The target was a DUF6966 domain-containing protein: MKNEIKITVINIISTLSSNDEIAWANAFEAAGTALDSHYHDSLLSLKRFYGGIGSFNDVVLHNNGIPLIAENNKLDALRHTLYEQLEKAMCEENL

The starting binder was: NSADDLTPGGPNSPAMRALRAQAQEAMDELHRMAKNAKSDEEKLKVLQAKYLLRQFVKEVFGD

Every structure and binding effect described here was computed rather than measured.

The first trial, Gln24Tyr+Leu44Asp, was predicted to bind far worse than the starting design. Binder Gln24 had packed against target Ile53 and hydrogen-bonded to its backbone, while binder Leu44 had rested on target Pro67 and Ile69. The variant could not be placed reliably on the target. A bulky ring replacing the amide, or a charge facing a nonpolar patch, could have been responsible.

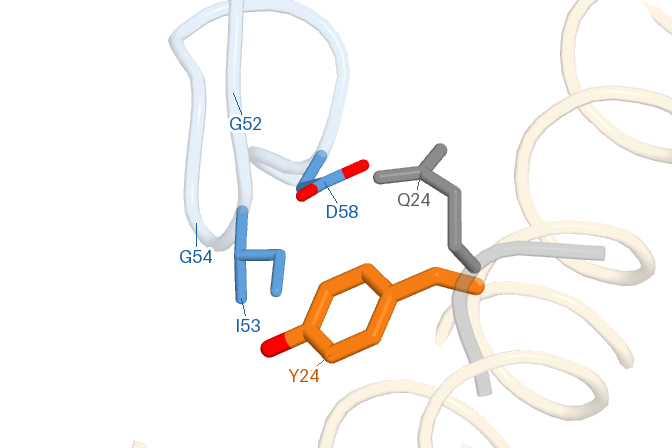
Gln24Tyr near target Gly52, Ile53 and Gly54, with the old side chain gray, the new one orange and target residues blue. Throughout, dashed lines are the polar contacts of just the one model drawn; a bond that most other predictions lack is treated as absent in the text.

So here was the deal with Met27Leu+Arg54Lys: in the model, it bound about as well as the parent, meaning the best design so far. Leucine kept methionine's contacts with target Ile53 and Asp58, and lysine kept arginine's with Asp58, as conservative substitutions often do. Binder His31 also reached target Asn57 and Arg79, without evident benefit. Neither substitution was kept.

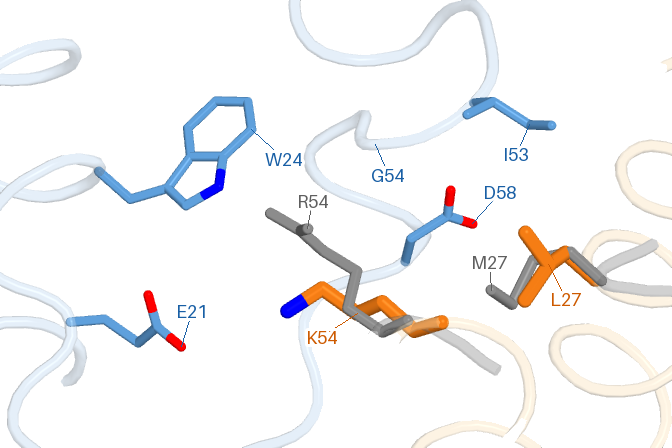
Met27Leu+Arg54Lys with target Glu21, Ile53 and Asp58.

Binding-wise, Asn1Ser+Arg54Leu was predicted to be improved, and it became the parent. Binder position 1, in a loop, had no lasting contact before or after, and leucine lay against target Asp58 just as arginine had. The contacts did not explain the gain.

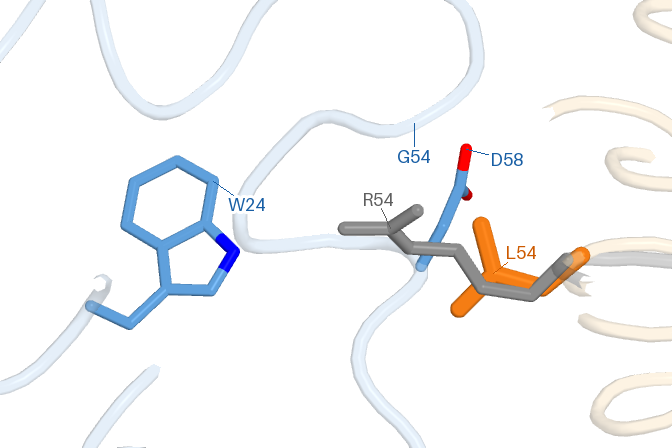
Arg54Leu beside target Trp24, Gly54 and Asp58.

Met27Phe+Gln48Asp, set against this parent, came out worse in predicted binding. Phenylalanine still met target Ile53 and Asp58. The shorter aspartate stayed on target Pro67 but lost glutamine's hydrogen bond to the Gly65 backbone, and binder Gln24 lost its bond to target Ile53. Those losses may have outweighed a bond gained between binder Lys50 and target Asn57, especially as that lysine also came near the target's positive Arg79.

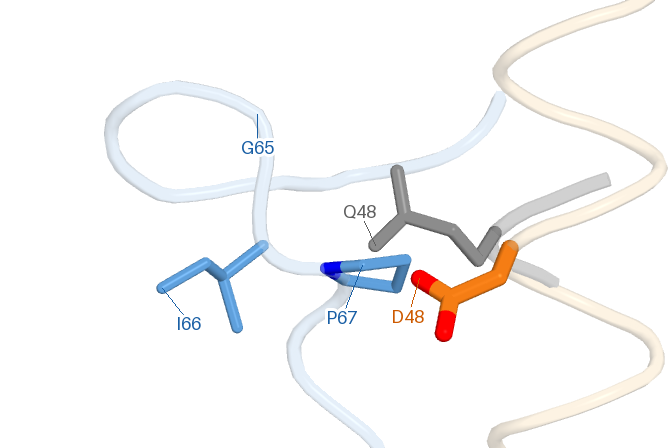
Gln48Asp next to target Gly65, Ile66 and Pro67.

Here was the story with Arg20Asn+Tyr51His: it was expected to bind worse. Binder position 20 only grazed target Ile53 either way. Binder Tyr51 had spanned target Val60, His62 and Gly65, whereas histidine no longer reached Gly65, and binder Gln48 lost its hydrogen bond there too. The larger ring probably covered this target loop better.

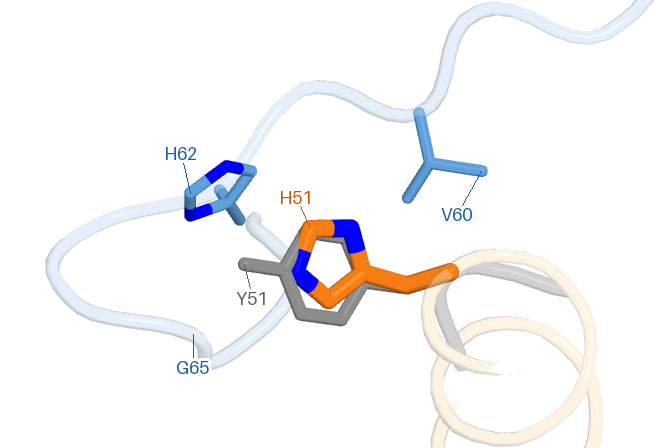
Tyr51His with target Val60, His62 and Gly65.

As for binding, Ala23Trp+Val57Ile was computed to be impaired. Tryptophan, for all its size, only brushed target Ile53, as alanine had, and isoleucine took over valine's packing on that same residue. Extra bulk may have fitted poorly, but the contacts showed no clear cause.

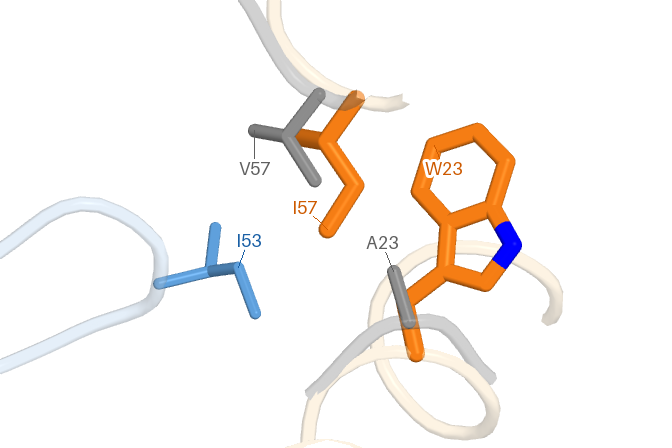
Ala23Trp+Val57Ile around target Ile53.

Glu59Ala+Asp63Val, compared with the parent, was predicted to be better, and both substitutions were carried forward. Binder position 59 made no steady contact in either form, while position 63 went from none to a light touch on target Ile53 and Gly54. Binder Ala23 settled onto target Ile53, and binder Asp40 and Leu47 replaced Leu44 on target Ile69. Removing two negative charges may have suited a site containing acidic residues, though neither substitution was tested alone.

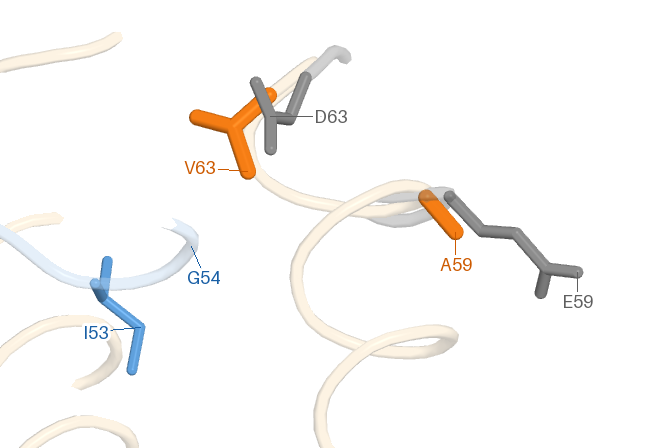
Glu59Ala+Asp63Val with target Ile53 and Gly54.

The deal with Arg20Lys+Val57Glu was that it bound far worse in the model. Lysine kept little of arginine's contact with target Ile53. Glutamate still lay against Ile53, but put a negative charge close to target Asp58, where valine had been neutral. Binder Ala23 and Met27 also came off Ile53. Repulsion and poorer hydrophobic packing were the likely costs.

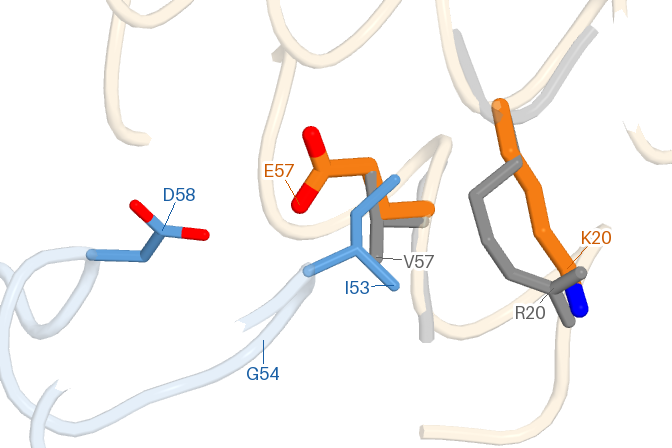
Arg20Lys+Val57Glu near target Ile53, Gly54 and Asp58.

Binding-wise, Ala3Asp+Lys45Glu was predicted to be essentially unchanged, so the parent stayed. Neither binder position engaged the target before or after, which may be why these added acids were tolerated. Some packing shifted around target Ile53 and Ile69, to little net effect.

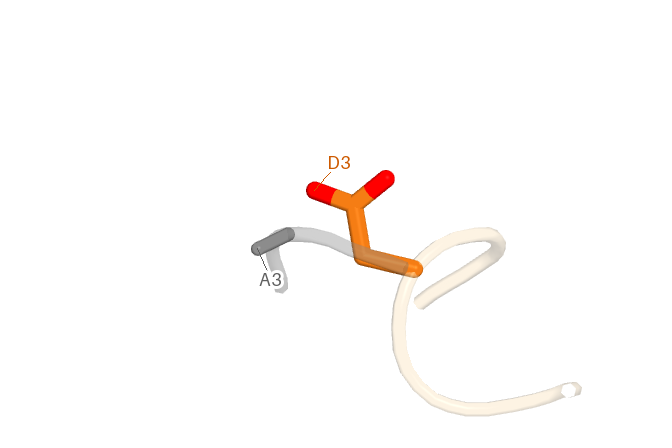
Ala3Asp, with no target residue near enough to draw.

Leu6Asp+Leu54Arg versus the parent was a tie in predicted binding, and it was not kept. Binder position 6 remained out of contact. Where leucine had leaned on target Asp58, the restored arginine formed a salt bridge with target Glu21 and packed against Val59. An exposed salt bridge often gains little, because both charges must give up some water.

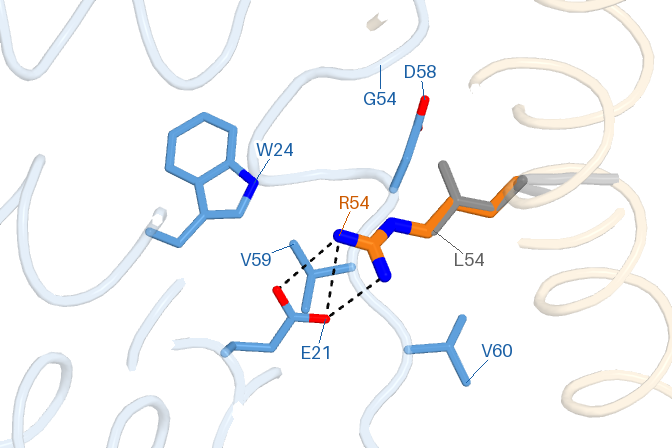
Leu54Arg among target Glu21, Asp58 and Val59.

So what about Gln24Asn+Val57Ser? It was expected to bind worse. Asparagine, one carbon shorter than glutamine, lost the hydrogen bond to the target Ile53 backbone and most of the packing. Serine still touched Ile53, but offered a small polar group in place of valine's hydrocarbon. Either substitution could have loosened the hold on that residue.

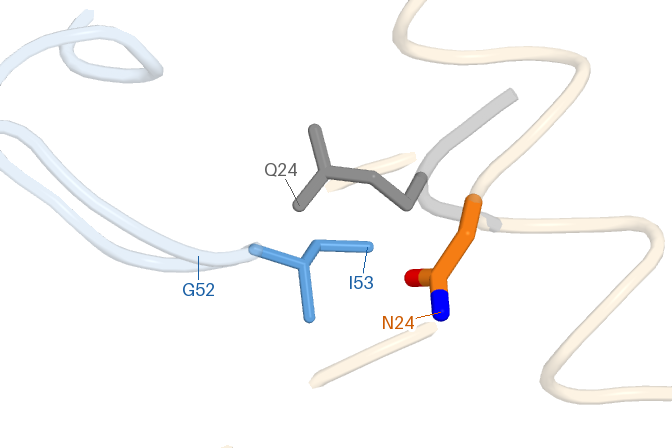
Gln24Asn beside target Gly52 and Ile53.

In binding terms, Gln48Met+Val57Leu was modelled as impaired. Methionine sat on target Pro67, as glutamine did in this parent, and leucine, like valine, met target Ile53. However, binder Ala23 and Met27 lost their contact with Ile53. That suggested shape mattered there as well as hydrophobicity, although the methionine could also have contributed.

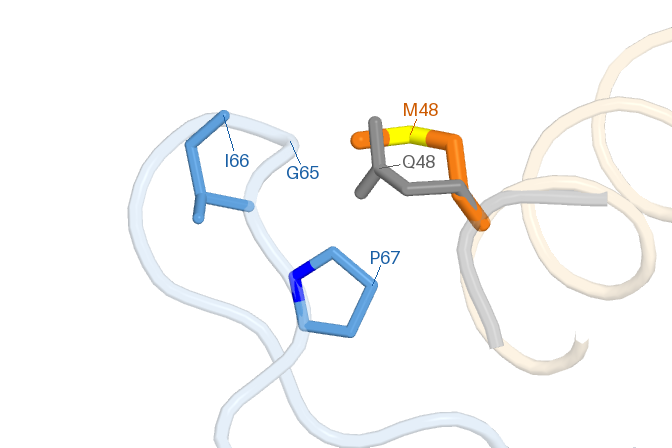
Gln48Met with target Gly65, Ile66 and Pro67.

Arg20Lys+Asp40Ser, relative to the parent, was predicted to be equivalent and was set aside. This time lysine preserved arginine's packing on target Ile53, while serine only skimmed target Ile69, where aspartate had packed. Since Arg20Lys was tolerated here, Val57Glu looked like the main cause of the large drop when those two were paired.

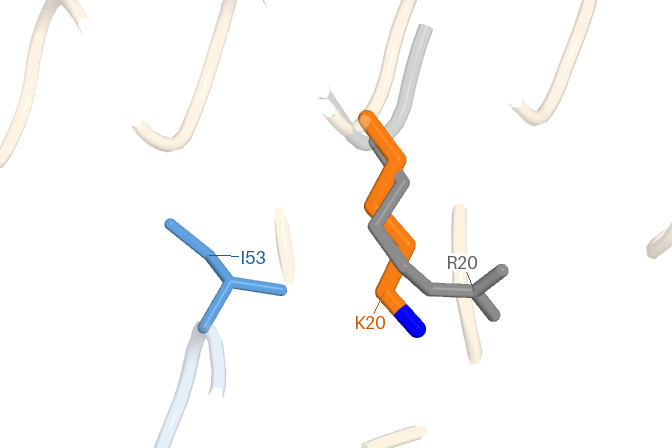
Arg20Lys next to target Ile53.

Here was the deal with Ala34Leu+Leu54Arg: it was computed to bind better, and it became the parent. Arginine again traded leucine's contact with target Asp58 for the Glu21 salt bridge and packing on Val59. Binder His31 gained a hydrogen bond to the target Asn57 backbone and binder Gln24 reached target Gly52, while some packing on target Ile53 and Ile69 was lost. Leu54Arg had brought no gain alongside Leu6Asp, so Ala34Leu may have helped. Any help was presumably indirect, since neither residue at position 34 held a target contact.

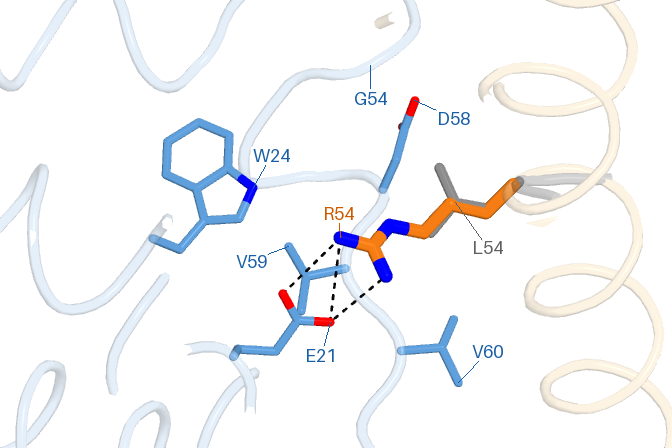
Leu54Arg with target Glu21, Trp24, Asp58 and Val59.

Binding-wise, Glu29Arg+Lys58Arg was about unchanged in the prediction, and the parent stayed. Neither binder position had a steady partner on the target before or after, which probably explained why even a charge reversal mattered so little.

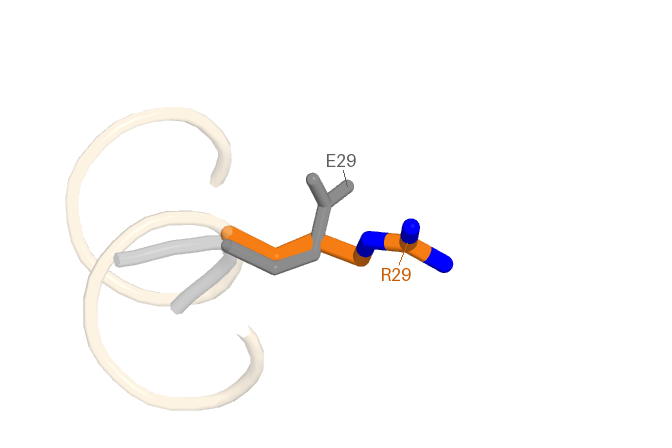
Glu29Arg, with no target residue close enough to show.

Gln24Leu+Val57Tyr, against the parent, was predicted to be far worse. Leucine still touched target Ile53, but its side chain could not form glutamine's hydrogen bond, and the Gly52 contact went too. Tyrosine extended valine's contact from target Ile53 to Gly54, possibly crowding that loop. The two effects could not be separated.

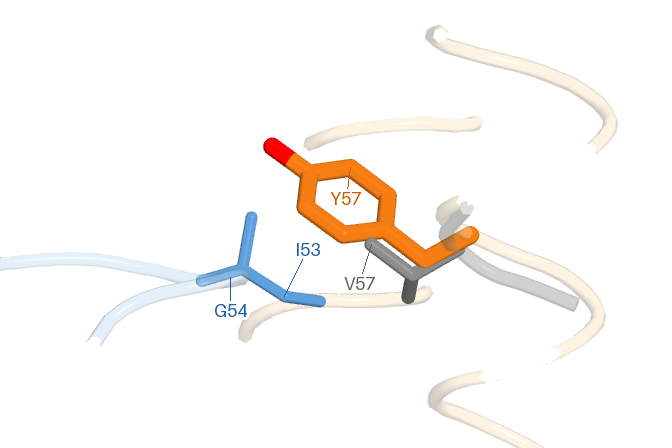
Val57Tyr beside target Ile53 and Gly54.

The best design overall was therefore Asn1Ser+Ala34Leu+Glu59Ala+Asp63Val, with position 54 back at arginine. It was predicted to bind far better than the start, with a confidently modelled interface.

Its sequence was: SSADDLTPGGPNSPAMRALRAQAQEAMDELHRMLKNAKSDEEKLKVLQAKYLLRQFVKAVFGV

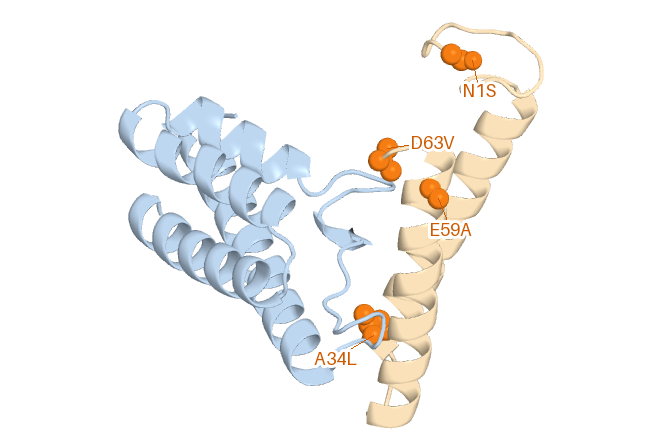
The final complex, with the target pale blue, the binder pale orange and side chains that differ from the start as orange spheres.

So what did this target want? Around target Ile53, the predictions favored a binder with glutamine at 24, long enough to hydrogen-bond to the backbone, and a compact, nonpolar valine at 57. Every variant that altered either did worse, though always with a second substitution present. Along target Val60 to Ile69, they favored tyrosine at binder position 51, glutamine at 48 for the target Gly65 backbone, and leucines at 44 and 47 over target Pro67 and Ile69.

In the best model, binder His31 and Lys50 also bonded to the target Asn57 backbone, and binder Arg54 paired with target Glu21, although leucine served at 54 as well. The predictions also preferred designs with Leu34 and without the acids at binder positions 59 and 63. They argued against negative charge near target Asp58 or Pro67, against changing the size of binder Val57, and against giving up hydrogen bonds to the target's backbone.